# Mutations in a minibinder against a MerR family transcriptional regulator

The target was a MerR family transcriptional regulator from Pseudomonadota.

Target sequence: MRIGELAARSGLTASRIRFYEASGLISAVERGANNYREYTPDAVLLLEIITSAQNAGFSLQEIRRLMPPRFDAKFDASHHDELVGALKRKVAEIEALRERLAESLERLHGIIDTIENRPEGLSCGDNAKRVMTRFRKQGASAPKTRRAPRARSS

Starting binder sequence: SLLVEEGLRLFEELAAIVSNEEALQRVKQNFPGLSDDDLVEILVRYFRARGADDEGERVWEKYAASQ

Here is the predicted structure of the unmutated complex.
């Protein structure tokens, strides 16, 4: 099939497909003096694999390293172990990111709740101090040199 | 091709002093005979050597969208 049909079937732009081909992730067959680029039906599946891996957080370099040199290449134990190892590392990276995002979300919810429960008449500066005092690391040193009495502990 | 080699050399010089997007624009301006495939080859060769293929993809998509 030509690049226009491949783009339609894969849901990708021809521009993006050309980049993948030049990057060695897919291959075309040039035809005769016309130099038409044609792609085998396998190219649709390969593009789905590449885009799915990118959506899962793999870089193009990682994908190129893990892709067999030919679609019909034999799947051996060495390739299996490398692929499984790369998938496991990516899962661990995504899990670590998820934990950091969850912590950030909890912090933001706490800040929002603290702001929404702002005592009436509190200045912007005093409210900011109240918020920071609440979310300061546990075990931190005594509050920075505040001499004024406060309604809450710090 | 010799034109791709000259375009790549110019891209390397320009990428040191302007954005990658501007560098590609200037390469095309200086060598109007470069095809889209030639420009892609320049980007692939430059960014693969630097371990930055995803940046090459981003630069190409932005250039192609501006045409």
């Amino acid at each position: 099939m030509r690049i226009g049909e491949l783009a339609a079937r894969s849901g990708l732009t021809a521009s993006r497909i050309r980049f993948y081909e030049a990057s060695g992730l897919i291959s075309a067959v040039e035809r005769g003096a016309n130099n038409y680029r044609e792609y085998t039906p396998d190219a649709v599946l390969l593009l789905e694999i590449i885009t799915s891996a990118q959506n899962a957080g793999f870089s193009l370099q990682e994908i190129r390293r893990l892709m067999p040199p030919r679609f019909d290449a034999k799947f051996d134990a060495s390739h299996h172990d490398e692929l499984v190892g790369a998938l496991k590392r990516k899962v661990a990276e995504i899990e670590a990111l998820r934990e950091r995002l969850a912590e950030s979300l909890e912090r933001l919810h706490g800040i929002i709740d603290t702001i929404e429960n702002r005592p009436e008449g509190l200045s912007c500066g005093d409210n900011a101090k109240r918020v920071m005092t609440r979310f300061r690391k546990q075990g931190a040193s005594a509050p920075k040199t505040r001499r004024a009495p406060r309604a809450r502990s710090s | 091709s010799l034109l791709v080699e000259e375009g790549l050399r110019l891209f390397e010089e320009l990428a040191a002093i302007v954005s990658n997007e501007e560098a590609l624009q200037r390469v095309k301006q200086n060598f109007p005979g470069l095809s889209d495939d030639d420009l892609v080859e320049i980007l692939v060769r430059y960014f693969r050597a630097r371990g930055a293929d995803d940046e090459g993809e981003r630069v190409w998509e932005k250039y192609a969208a501006s045409q």

All structures and binding outcomes described here were predicted computationally rather than measured.

## V44I

The first candidate enlarged Val44, in helix 3 of a starting binder that had no reliable pose and thus no assignable contacts. The mutation was computed to be unfavorable. Placement remained uncertain, leaving no structural explanation, and the starting design stayed the current lead.

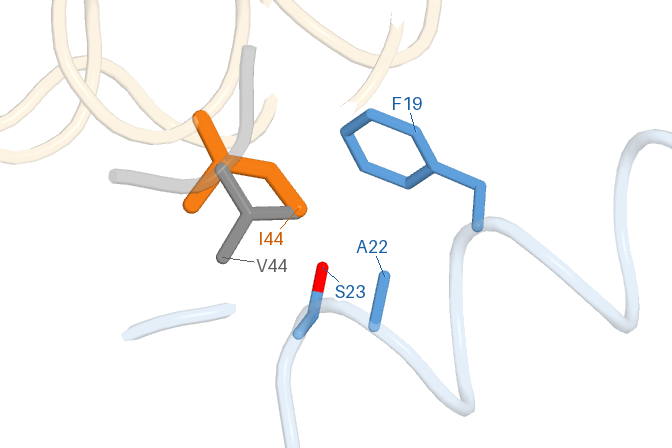
V44I near target Phe19, Ala22 and Ser23, with the old side chain gray, the new one orange and target residues blue, as in all close-ups. Each close-up shows one of several predicted models, with close polar atoms joined by dashes; the description keeps to bonds found in a majority of the models.

## G56A

Gly56, in binder helix 4, likewise had no known partner when it was changed to alanine. The result was computed to be unfavorable. Alanine usually suits a helix better than glycine, but no dependable pose emerged.

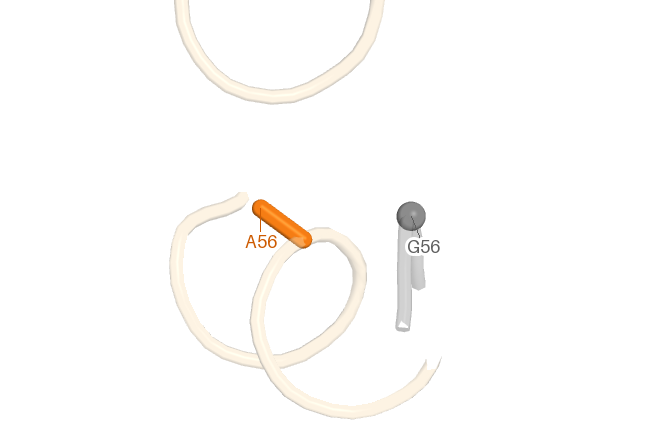
G56A, with the old binder superposed on the new pose and no target residue near enough to draw.

## D54S

This candidate replaced binder Asp54, also in helix 4 and without defined contacts, with a small neutral serine. It was computed to be unfavorable. The complex was still unresolved, so the cause could not be traced.

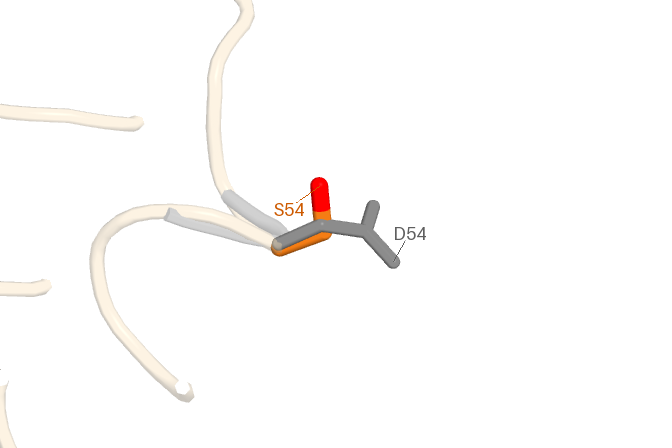
D54S, with the old binder overlaid on the new pose and no target residue within drawing range.

## E57Q

Binder Glu57, another helix 4 residue with no established contacts, exchanged its carboxylate for an amide. The mutation was computed to be strongly favorable, and the candidate became the current lead. A well-defined pose appeared, in which Gln57 packed against target Phe19 and Leu60 and hydrogen-bonded to target Gln54. A neutral side chain probably cost less to bury beside these hydrophobic residues than a charged one.

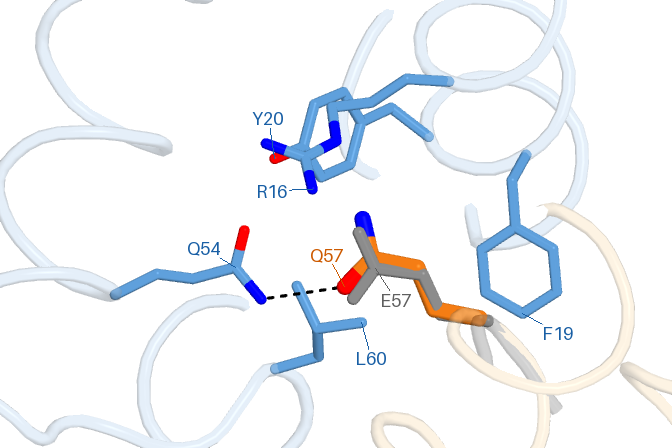
E57Q among target Arg16, Phe19, Tyr20, Gln54 and Leu60.

## V44L/R48Y

In helix 3 of the current lead, Val44 rested on target Phe19 and Ala22. Binder Arg48 hydrogen-bonded to the backbone of target Ser23 and lay against that residue and the like-charged Arg64. Replacing both was computed to be strongly unfavorable. The binder lost its defined placement, perhaps through crowding or the missing hydrogen bond, though neither mutation could be blamed individually.

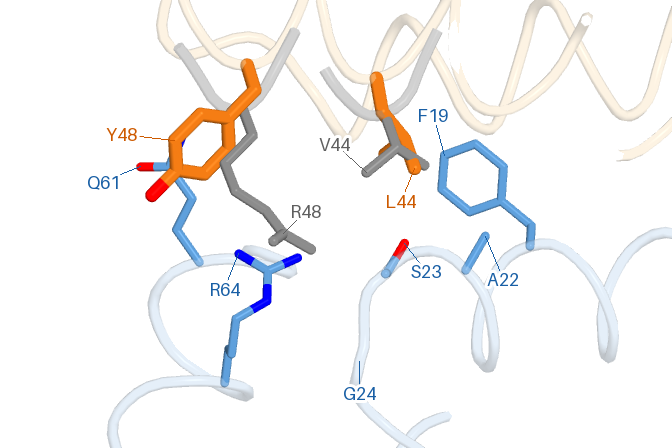
V44L/R48Y with target Phe19, Ala22, Ser23, Gly24, Gln61 and Arg64.

## V40A

Val40, a turn earlier in binder helix 3, packed against target Phe19. Trimming it to alanine was computed to be highly unfavorable. Ala40 only grazed target Phe19 and Ala22, and the pose shifted. Binder Asp36 lost its salt bridge to target Arg18, and binder Asp54 its packing on target Leu60. The valine's methyl groups apparently helped seat the whole binder.

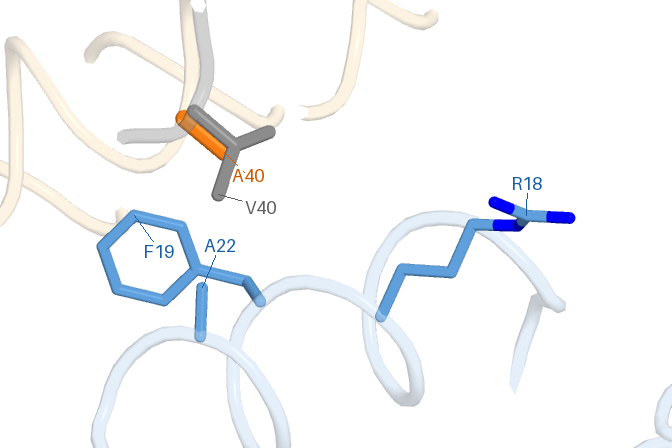
V40A beside target Arg18, Phe19 and Ala22.

## V40W/D54G

Here tryptophan replaced Val40, the partner of target Phe19, and glycine replaced binder Asp54. That aspartate had packed against target Ser59 and Leu60 and hydrogen-bonded to target Gln54 and the Leu60 backbone. The pair was computed to be strongly unfavorable. No reliable pose survived, which could reflect an oversized ring, lost polar contacts or both.

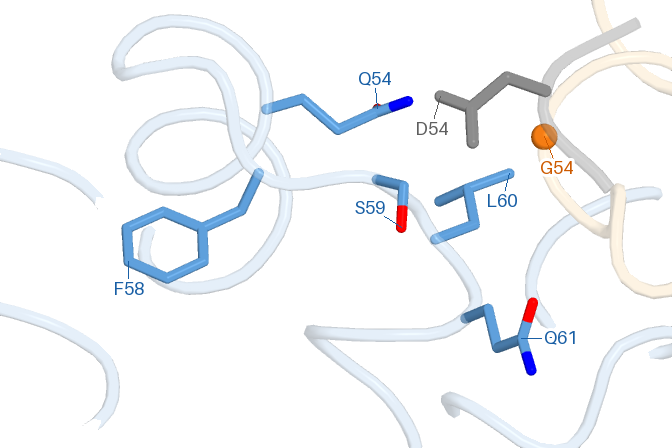
D54G, with the variant superposed on the earlier pose, near target Gln54, Phe58, Ser59, Leu60 and Gln61.

## R26I/V40I

Isoleucine replaced both Arg26, which made no persistent target contact from binder helix 2, and Val40, which lay on target Phe19. This candidate was computed to be unfavorable. Ile26 remained unengaged, while Ile40 reached target Arg18 as well as Phe19. The contacts did not explain the decline, and either mutation could have caused it.

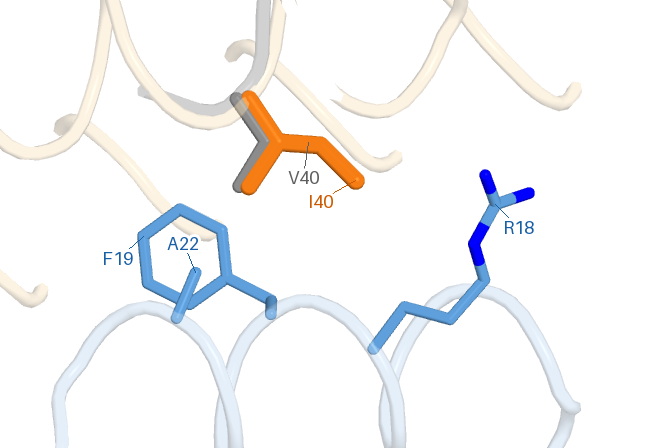
V40I against target Arg18, Phe19 and Ala22.

## D53E

Asp53, in binder helix 4, packed on target Leu60 and formed a salt bridge with target Arg64. Lengthening it by one methylene was computed to be favorable, making this candidate the current lead. Glu53 kept both interactions and added a hydrogen bond to target Ser23, although binder Arg48 no longer packed against Arg64. The longer reach probably let one carboxylate serve two partners.

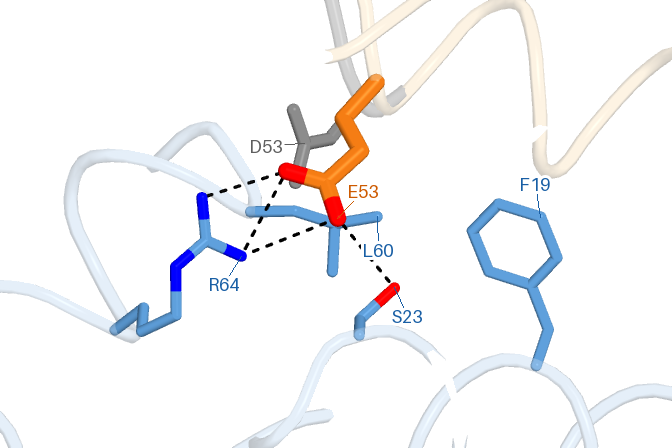
D53E with target Phe19, Ser23, Leu60 and Arg64.

## E53K

The next mutation reversed the charge of binder Glu53, which touched target Ser23, Leu60 and Arg64. Its effect was computed to be strongly unfavorable. The pose became uncertain, plausibly because lysine replaced a salt bridge with repulsion from Arg64.

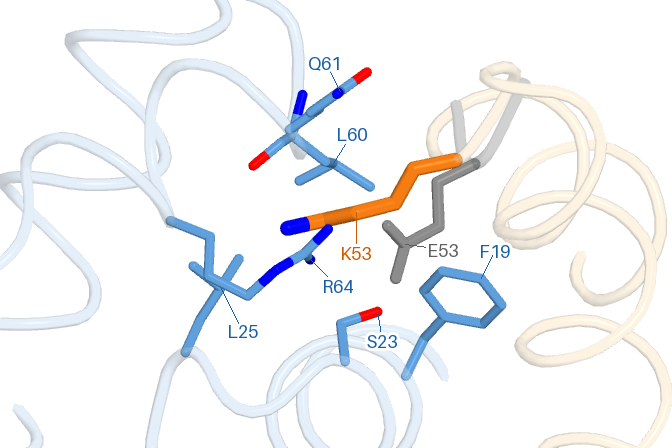
E53K, with the variant overlaid on the earlier pose, near target Phe19, Ser23, Leu25, Leu60, Gln61 and Arg64.

## R48N

Binder Arg48 still hydrogen-bonded to the target Ser23 backbone while sitting close to the positive charge of target Arg64. Substituting asparagine was computed to be highly unfavorable. The binder had no dependable placement. Asparagine may have been too short to reach Ser23, and any relief of repulsion evidently did not compensate.

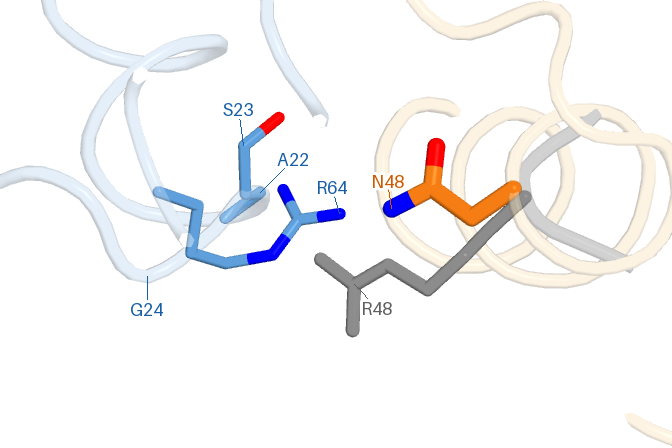
R48N, with the variant set on the earlier pose, beside target Ala22, Ser23, Gly24 and Arg64.

## D36E/R48A

Two helix 3 residues changed together: Asp36, salt-bridged to target Arg18, and Arg48, bonded to the target Ser23 backbone. The combination was computed to be unfavorable. Neither new residue held a lasting target contact, and binder Glu53 lost its hydrogen bond to Ser23. These losses probably contributed, in unknown shares. A pose nevertheless persisted, so arginine at position 48 was not indispensable for docking.

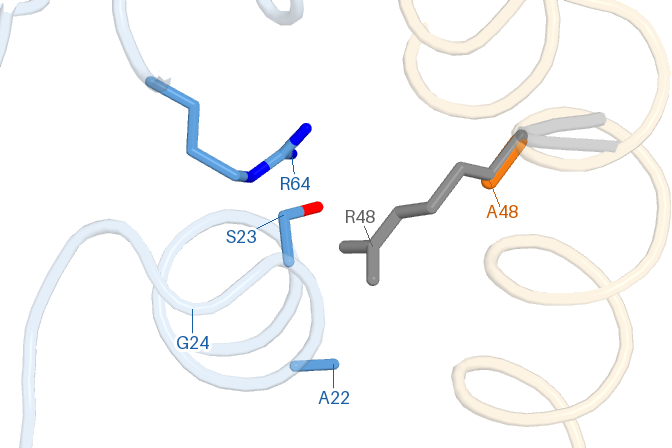
R48A near target Ala22, Ser23, Gly24 and Arg64.

## E53G

Glycine removed the binder Glu53 side chain that engaged target Ser23, Leu60 and Arg64. This mutation was computed to be strongly unfavorable. The defined pose vanished even without an added positive charge, suggesting that the acidic side chain itself mattered. Glycine may also have loosened helix 4.

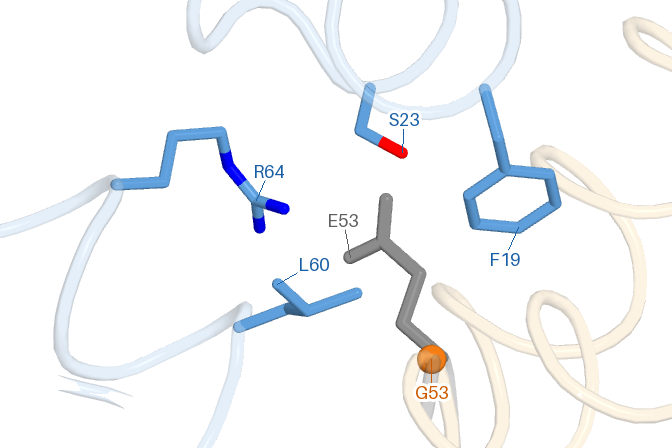
E53G with target Phe19, Ser23, Leu60 and Arg64.

## D36K/A64V

Binder Asp36, paired with target Arg18, became lysine, while Ala64 in binder helix 4, only brushing target Ser15, became valine. Together they were computed to be highly unfavorable. The binder could no longer be placed reliably. Repulsion between Lys36 and Arg18 was a plausible cause, but the valine's role was not separated.

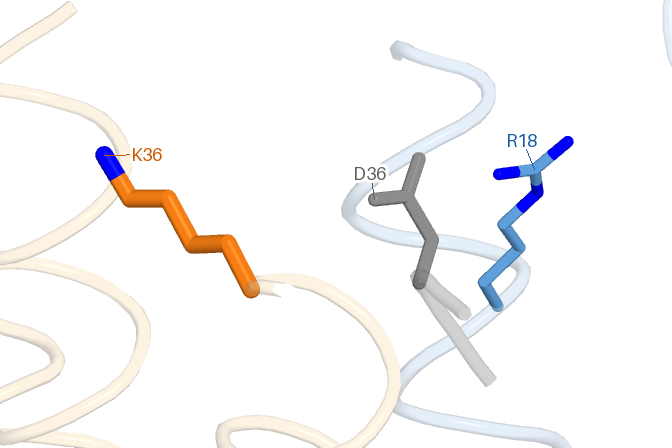
D36K, with the variant superposed on the earlier pose, next to target Arg18.

## Q57I

Binder Gln57 lay against target Phe19 and Leu60 and hydrogen-bonded to target Gln54. An isoleucine there was computed to be unfavorable. It preserved the packing but lost the hydrogen bond. Taken with the original glutamate, this suggested that an uncharged side chain allowed docking and that an amide added a useful polar contact.

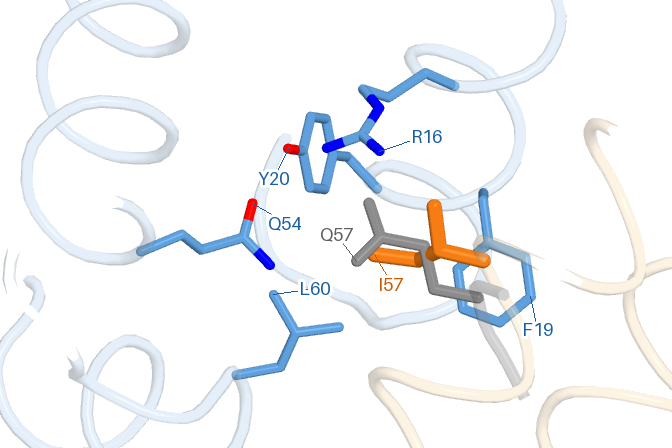
Q57I among target Arg16, Phe19, Tyr20, Gln54 and Leu60.

## N20A/L43V

Asn20, in binder helix 2, had no consistent target contact, and Leu43, in helix 3, only skimmed target Phe19. Shrinking both was computed to be favorable, and the candidate became the current lead. Neither position changed its contacts. Elsewhere, binder Gln57 gained a hydrogen bond to target Tyr20, while binder Asp54 lost one to target Gln54. The benefit may have been indirect, and could not be assigned to either mutation.

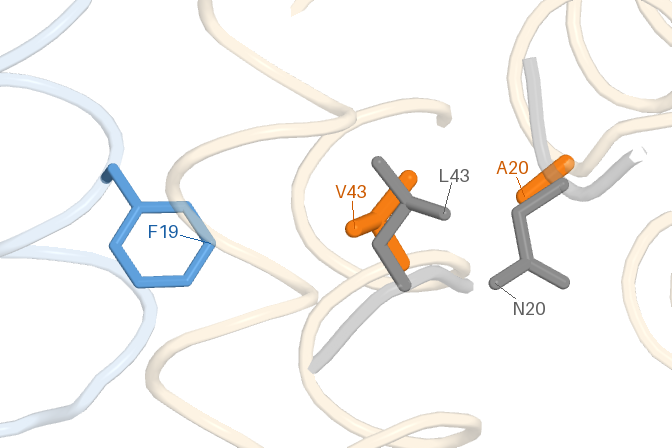
N20A/L43V, shown with target Phe19.

## The final design

The best design overall carried N20A/L43V/D53E/E57Q. It had a confidently modelled interface and was computed to be much more favorable than the start.

Final binder sequence: SLLVEEGLRLFEELAAIVSAEEALQRVKQNFPGLSDDDLVEIVVRYFRARGAEDEGQRVWEKYAASQ

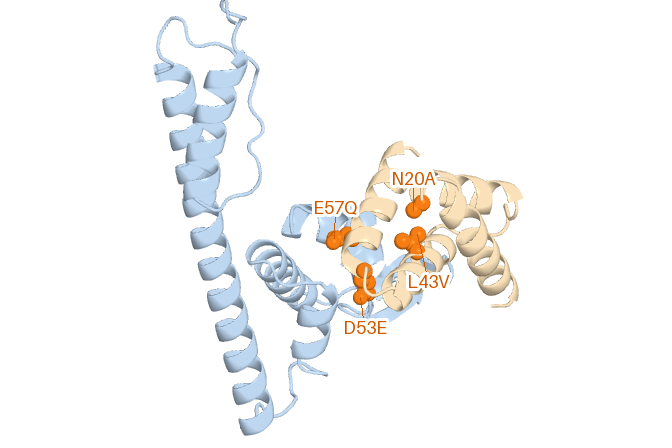
The final complex, with the target pale blue, the binder pale orange and side chains differing from the start as orange spheres.

## What the target wants from a binder

The predictions favored a hydrophobic center on target Phe19, covered from binder helices 3 and 4. Compact valines at binder positions 40 and 44 packed on Phe19 and Ala22, while binder Trp60 lay against Phe19 and Ser15 and hydrogen-bonded to the Ser15 backbone. Position 57 did best with a neutral amide, which packed on target Phe19 and Leu60 while bonding to target Tyr20 and Gln54.

Around this center, the modelled interface paired binder acids with target arginines: Glu53 with Arg64, Glu61 with Arg16 and Asp37 with Arg37. Of these, only position 53 was varied, and glutamate suited it best. Binder Arg48 and Asp54 supplied hydrogen bonds to the target backbone at Ser23 and Leu60, respectively.

The predictions argued against glutamate or isoleucine at binder position 57, lysine or glycine at 53, alanine at 40 and asparagine at 48. Larger residues at 40 or 44 and replacements for Asp36 also fared poorly, though that evidence came from paired mutations or an uncertain pose.